Interface edits in a minibinder against 7,8-dihydroneopterin aldolase

The target is bacterial 7,8-dihydroneopterin aldolase.

Target sequence: MDKIIVKGLRVFAYHGVNAEEKRDGQHFIIDLTASVDLSAACASDSIDDTVSYAKIMKTAIRVMTEQSYDLLERVAQRVAEQIFQEYPAVVELEVLLMKPEAPIQAEFEYTAVSITRKRSDFD

Starting minibinder sequence: QTREEYEYAMRLLREMERVHAEYNRLMLRTDAELRAAGVAPGETARIVDAIREEKNAVLERYLDAIFAV

Modelled complex:
Amino acid sequence: MDKIIVKGLRVFAYHGVNAEEKRDGQHFIIDLTASVDLSAACASDSIDDTVSYAKIMKTAIRVMTEQSYDLLERVAQRVAEQIFQEYPAVVELEVLLMKPEAPIQAEFEYTAVSITRKRSDFD
Amino acid sequence: QTREEYEYAMRLLREMERVHAEYNRLMLRTDAELRAAGVAPGETARIVDAIREEKNAVLERYLDAIFAV
Repeated sequence: MDKIIVKGLRVFAYHGVNAEEKRDGQHFIIDLTASVDLSAACASDSIDDTVSYAKIMKTAIRVMTEQSYDLLERVAQRVAEQIFQEYPAVVELEVLLMKPEAPIQAEFEYTAVSITRKRSDFD
Repeated sequence: QTREEYEYAMRLLREMERVHAEYNRLMLRTDAELRAAGVAPGETARIVDAIREEKNAVLERYLDAIFAV
């Protein structure tokens, strides 16, 4: 299946279970991989035949900043729900939601959750 | 696209982050703190919605400035 990819989308937000996360916030990084049949757009060169990656990014930022959640799993699920609702052509979505600044006393690049959802998961 | 457009978009991003921080601080306050600030218990949802709407409006202006879509 063809894919539309957003990689490295950086958003400041207040998700987390720890009091310092809820008070101070941190940057999150989001990778989105949307499965969409692009054959029509590939043939027509028409923006109307594809799904805008800019609009996918706008939706993800809106979800990330509308409300705070304790768990990354819940945030990633909300992003998937909203993308499926707004973009009917998307049939599968991978969400990698990263916390590079997680308040953990260790050396790491990030902690993260990765979920894969199909449109049929919401029937 | 231009330096001026980029600088405008970055001002909008910072403004959005400021309003988001205000919204977040409101969401963390206790009922006692809200009452001390003069917020009636029944008004919390309206105040939260107003600040959320302001945050979202600035976000949309930022996104329009950057993405042209």

All structures and outcomes here are computed predictions, not laboratory measurements.

The first mutant combines E17K and N24D in the binder's helix 1 with K55L in helix 2, and is predicted to diminish binding. In the starting design, Glu17 grazes target Phe12, Asn24 rests against target Tyr14 and hydrogen-bonds to the Lys22 backbone, and Lys55 bonds to the backbone of target Thr65. The mutant cannot be placed reliably. Lost hydrogen-bond donors may matter, but no single edit can be blamed. The starting design remains the template, the best design so far, on which each new mutant is built.

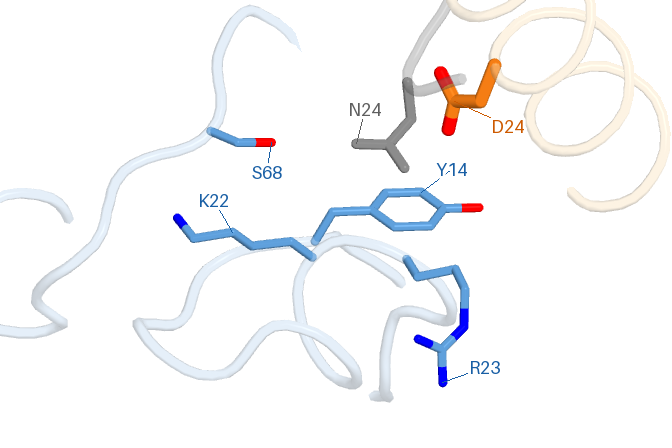
N24D overlaid on the template's pose near target Tyr14, Lys22 and Arg23, with the old side chain gray, the new one orange and target residues blue. These views use one predicted model apiece and draw its polar contacts as dashes; a bond that most other predictions lack is treated as absent in the text.

L59E, in helix 2, leaves predicted binding essentially unchanged. Leucine lies against target Arg62, whereas glutamate hydrogen-bonds to target Thr65. One interaction may offset the loss of the other, and the template keeps Leu59.

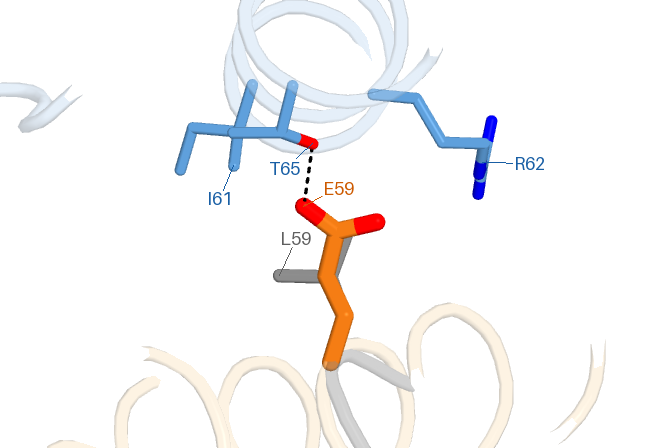
L59E beside target Ile61, Arg62 and Thr65.

Together, A21M, Y23R and E60Q are predicted to diminish binding and are discarded. In helix 1, Ala21 and Tyr23 only brush target Tyr14 and Glu66, respectively, while Glu60 in helix 2 forms a salt bridge with target Arg62. Removing that charge pair is a plausible cost, but the mutant has no dependable pose and the other edits may contribute.

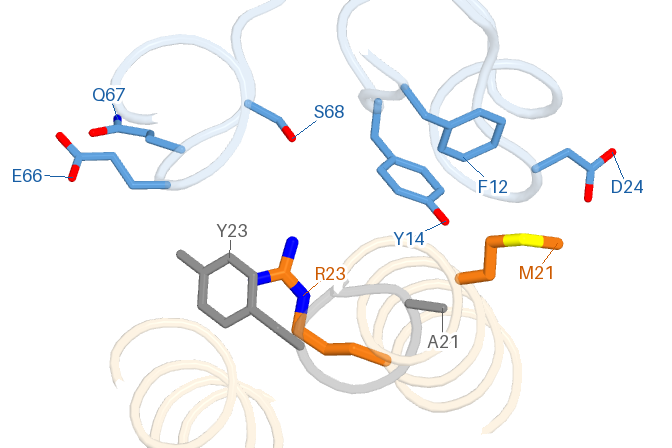
A21M and Y23R near target Phe12, Tyr14 and Glu66.

Predicted binding also diminishes with K55E, L63Q and V69A, so the template stands. These edits replace the lysine bonded to target Thr65, the helix 2 leucine seated against target Lys58 and Ile61, and a terminal valine that hardly reaches Lys58. The mutant's placement is uncertain. Glutamate cannot donate lysine's hydrogen bond and glutamine is less suited to nonpolar packing, so either could be involved.

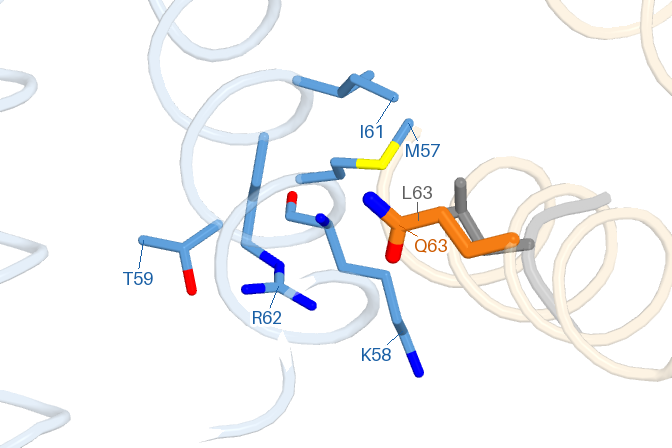
L63Q overlaid on the template's pose near target Lys58, Ile61 and Arg62.

E60R alone is predicted to diminish binding and is dropped. It puts a positive side chain where the binder's glutamate pairs with target Arg62. No reliable pose emerges, but the result fits a salt bridge giving way to repulsion near target Lys58 and Arg62.

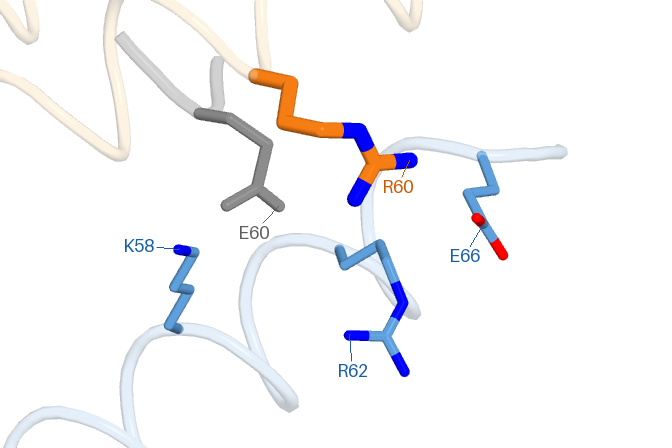
E60R with target Lys58, Arg62 and Glu66.

F67V, near the end of helix 2, is predicted to boost binding, and this mutant becomes the template. Phenylalanine contacts target Ala54, Met57 and Lys58, and the smaller valine retains Ala54 and Lys58. Both are hydrophobic, and the contacts do not explain the gain.

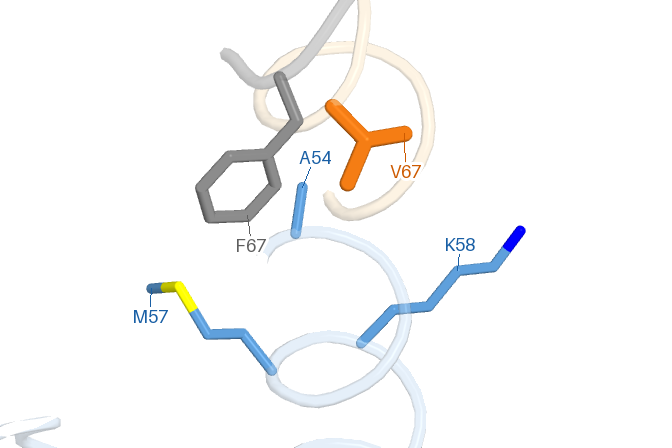
F67V beside target Ala54, Met57 and Lys58.

A large boost in predicted binding follows from L26E in helix 1, which is carried forward. Neither leucine nor glutamate has a persistent target contact here, but the interface shifts elsewhere. Binder Asn56 now meets target Glu66 and hydrogen-bonds to its backbone, and binder Leu63 reaches target Arg62. Meanwhile, binder Leu28 leaves target Lys22 and binder Leu59 leaves Arg62. The effect appears indirect, perhaps because a polar residue at this position alters how the helices settle against the target.

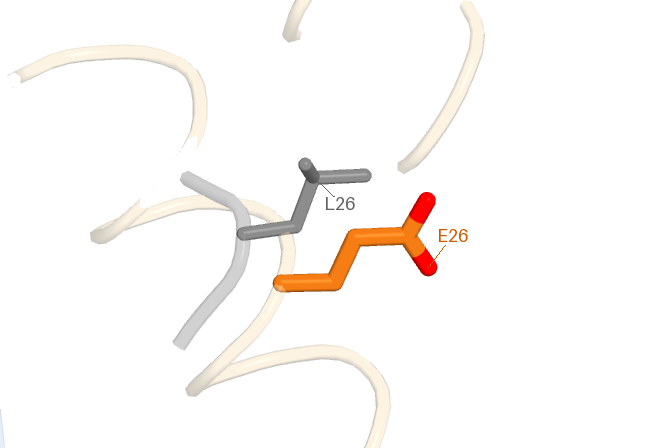
L26E, with no target residue near enough to draw.

K55M makes little difference to predicted binding and is not adopted. In this template, Lys55 hydrogen-bonds to the backbones of target Thr65 and Glu66. Methionine only skims them, while binder Arg52 gains a hydrogen bond to target Gln67, which may compensate. Lysine's bonds therefore seem dispensable here.

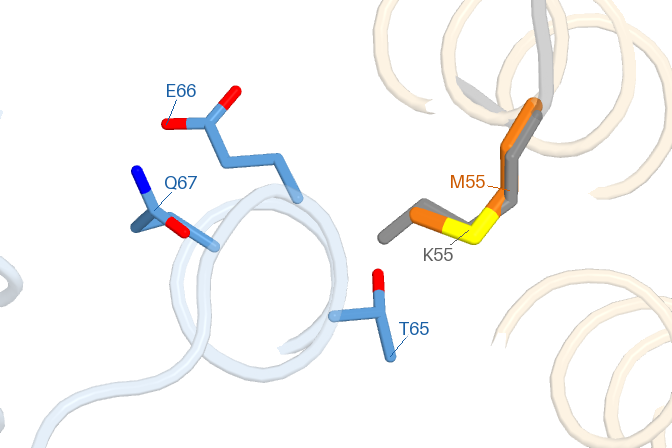
K55M near target Thr65, Glu66 and Gln67.

With E22A in helix 1, predicted binding holds level and the template stays the same. Neither side chain engages the target consistently, which fits a position that contributes little directly.

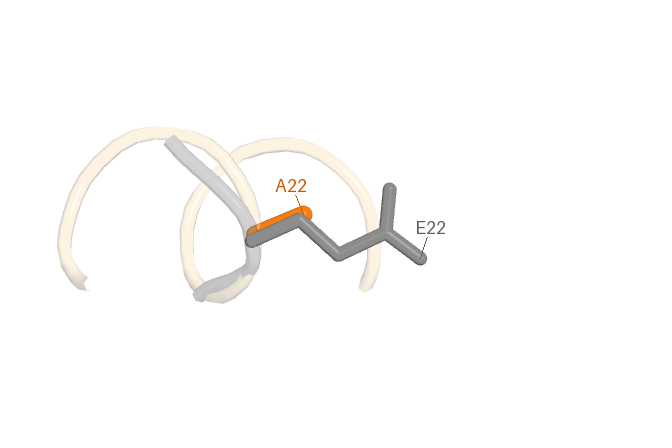
E22A, with no target residue within drawing range.

L28F, late in helix 1, is predicted to diminish binding and is rejected. Both leucine and phenylalanine lie against target Arg23, so the contacts offer no clear cause. The larger, rigid ring may fit less well along the arginine.

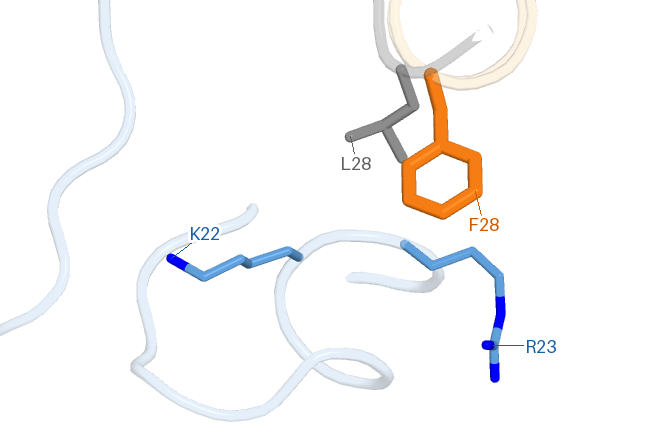
L28F beside target Lys22 and Arg23.

L28Q is predicted to diminish binding sharply, and Leu28 is retained. Glutamine trades packing against target Arg23 for a hydrogen bond to its backbone, and binder Asn24 loses its bond to the backbone of target Lys22. The new bond apparently fails to repay these losses. Taken with L28F, this suggests that both the shape and the nonpolar character of leucine matter.

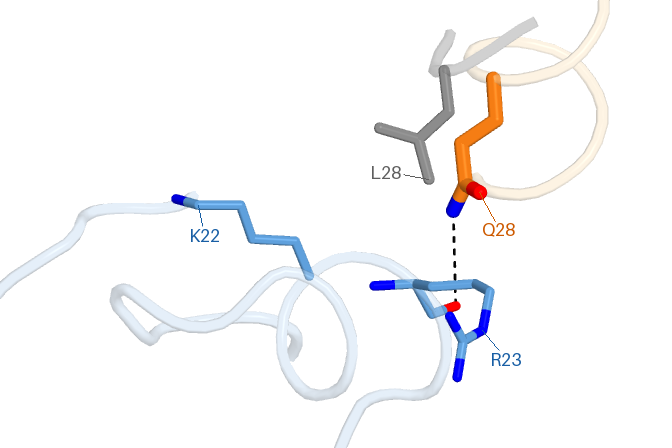
L28Q beside target Lys22 and Arg23.

No appreciable change in binding is predicted for N24H, which is left out of the template. Like asparagine, histidine sits against target Tyr14 and hydrogen-bonds to the backbone of target Lys22. Each has a flat polar group able to donate a hydrogen bond, which probably lets one stand in for the other.

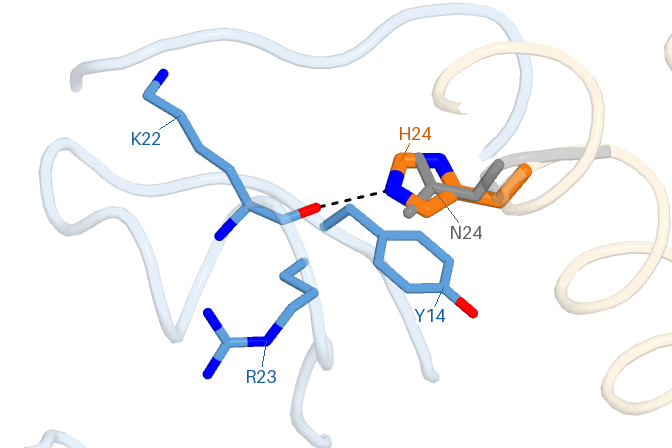
N24H with target Tyr14, Lys22 and Arg23.

H20Q, in helix 1, is likewise predicted to be neutral for binding. Glutamine preserves histidine's packing against target Tyr14 and Thr65 and adds a hydrogen bond to the backbone of target Phe12. Further bonds link binder Glu17 to target His27, binder Asn24 to the target Arg23 backbone, and binder Arg52 to target Gln67. They bring no net benefit, possibly because polar groups give up bonds to water to form them. His20 stays.

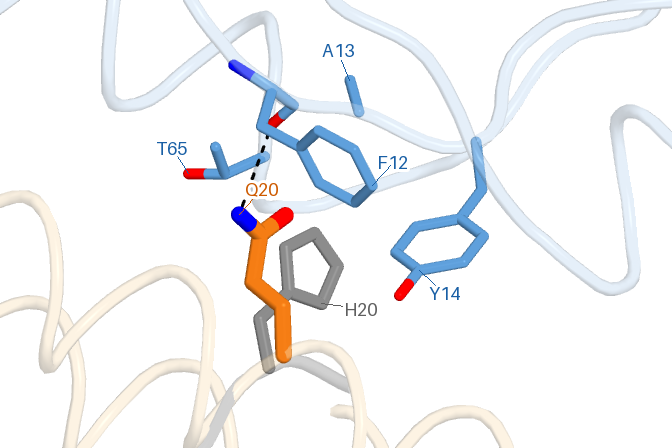
H20Q among target Phe12, Ala13, Tyr14 and Thr65.

Predicted binding remains much the same with M16F in helix 1, and the edit is not kept. Methionine lightly touches target Ile61 and Thr65, while phenylalanine sits more fully against both. The site seems to accommodate a ring without rewarding it.

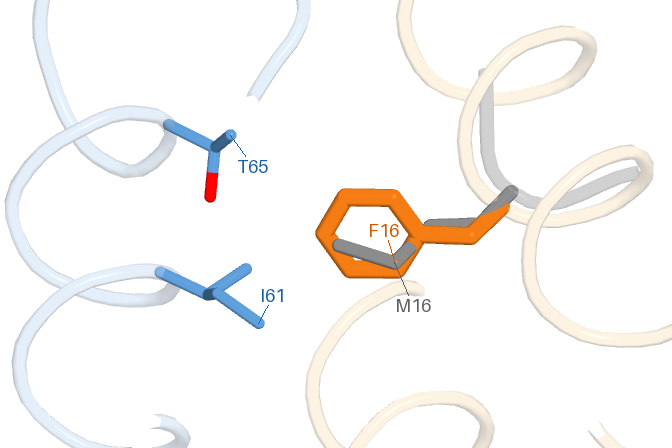
M16F beside target Ile61 and Thr65.

E17V greatly diminishes predicted binding and is discarded. The template's Glu17 lies against target Phe12, whereas the mutant has no trustworthy pose. Valine is shorter, uncharged and branched close to the backbone, which suits helices less well. Any of these differences could contribute.

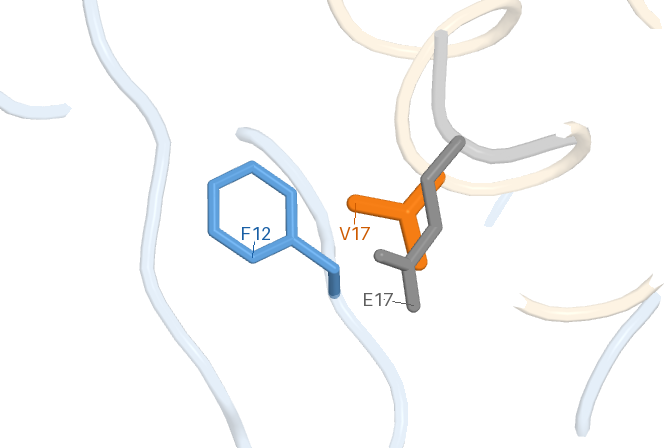
E17V overlaid on the template's pose near target Phe12.

The combination of E22A, K55M and V67F is predicted to boost binding and becomes the template. Binder Ala22 has no lasting target contact, and Met55 exchanges lysine's backbone hydrogen bonds for packing against target Glu66. Binder Val67, which by now contacts only target Lys58, gives way to a phenylalanine spanning target Ala54, Met57, Lys58 and Ile61. Binder Glu60 loses a salt bridge to Lys58 but still pairs with target Arg62.

Broader nonpolar coverage is a plausible source of the gain, since E22A and K55M are each neutral alone. However, V67F is not tested alone on this template, and valine is favored in the starting design. The gain belongs to the combination, and the preferred size at position 67 may depend on the rest of the binder.

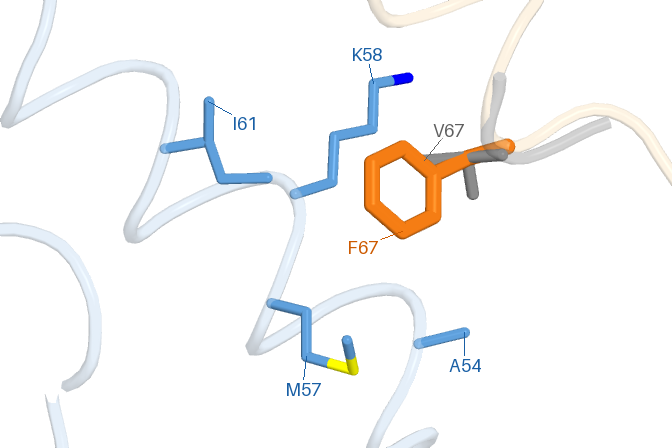
V67F beside target Ala54, Met57, Lys58 and Ile61.

E17D is predicted to leave binding about where it is, so Glu17 remains. The shorter aspartate makes only glancing contact with target Phe12, against which glutamate packs. Lost packing alone is thus unlikely to explain E17V, and negative charge or polarity may matter more.

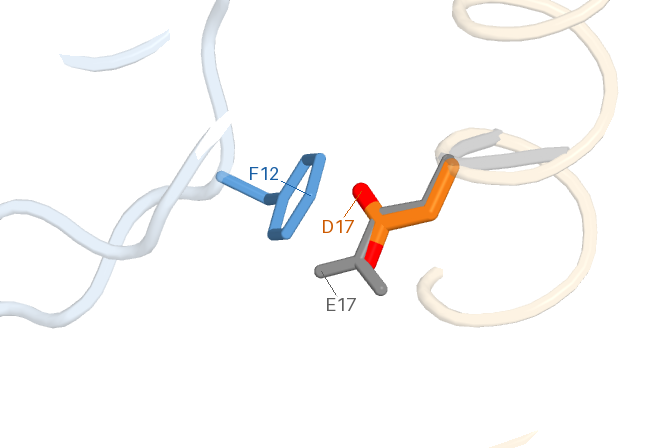
E17D near target Phe12.

The best design overall carries E22A, L26E and K55M, with position 67 restored to phenylalanine. Its modelled interface is confident, and its predicted binding is greatly boosted over the start.

Final sequence: QTREEYEYAMRLLREMERVHAAYNREMLRTDAELRAAGVAPGETARIVDAIREEMNAVLERYLDAIFAV

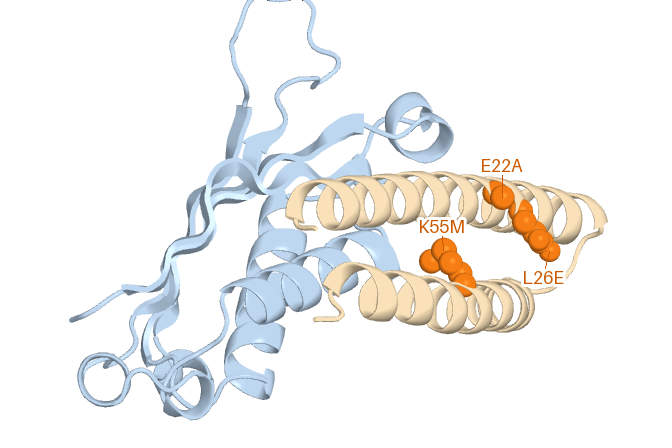
The final complex, with the target pale blue, the binder pale orange and the side chains changed by E22A, L26E and K55M as orange spheres.

Along binder helix 1, the predictions favor histidine or glutamine at position 20 against target Tyr14 and Thr65, and asparagine or histidine at 24 against target Tyr14 and the Lys22 backbone. They also favor an acidic residue at 17 near target Phe12 and leucine at 28 against target Arg23. Position 16 accepts methionine or phenylalanine, and glutamate is strongly preferred to leucine at 26 despite lacking a direct contact.

Along helix 2, the favored design pairs Glu60 and Asp64 with target Arg62 and Lys58, respectively, and lays hydrophobic Leu63 and Phe67 along the target helix from Ala54 to Arg62. Binder Arg52, Met55 and Asn56 cover target Glu66 and Gln67, although positions 52, 56 and 64 are untested and 63 is never edited alone. The predictions argue against arginine at 60, valine at 17, and phenylalanine or especially glutamine at 28, and against assuming that extra hydrogen bonds or packing will improve a design.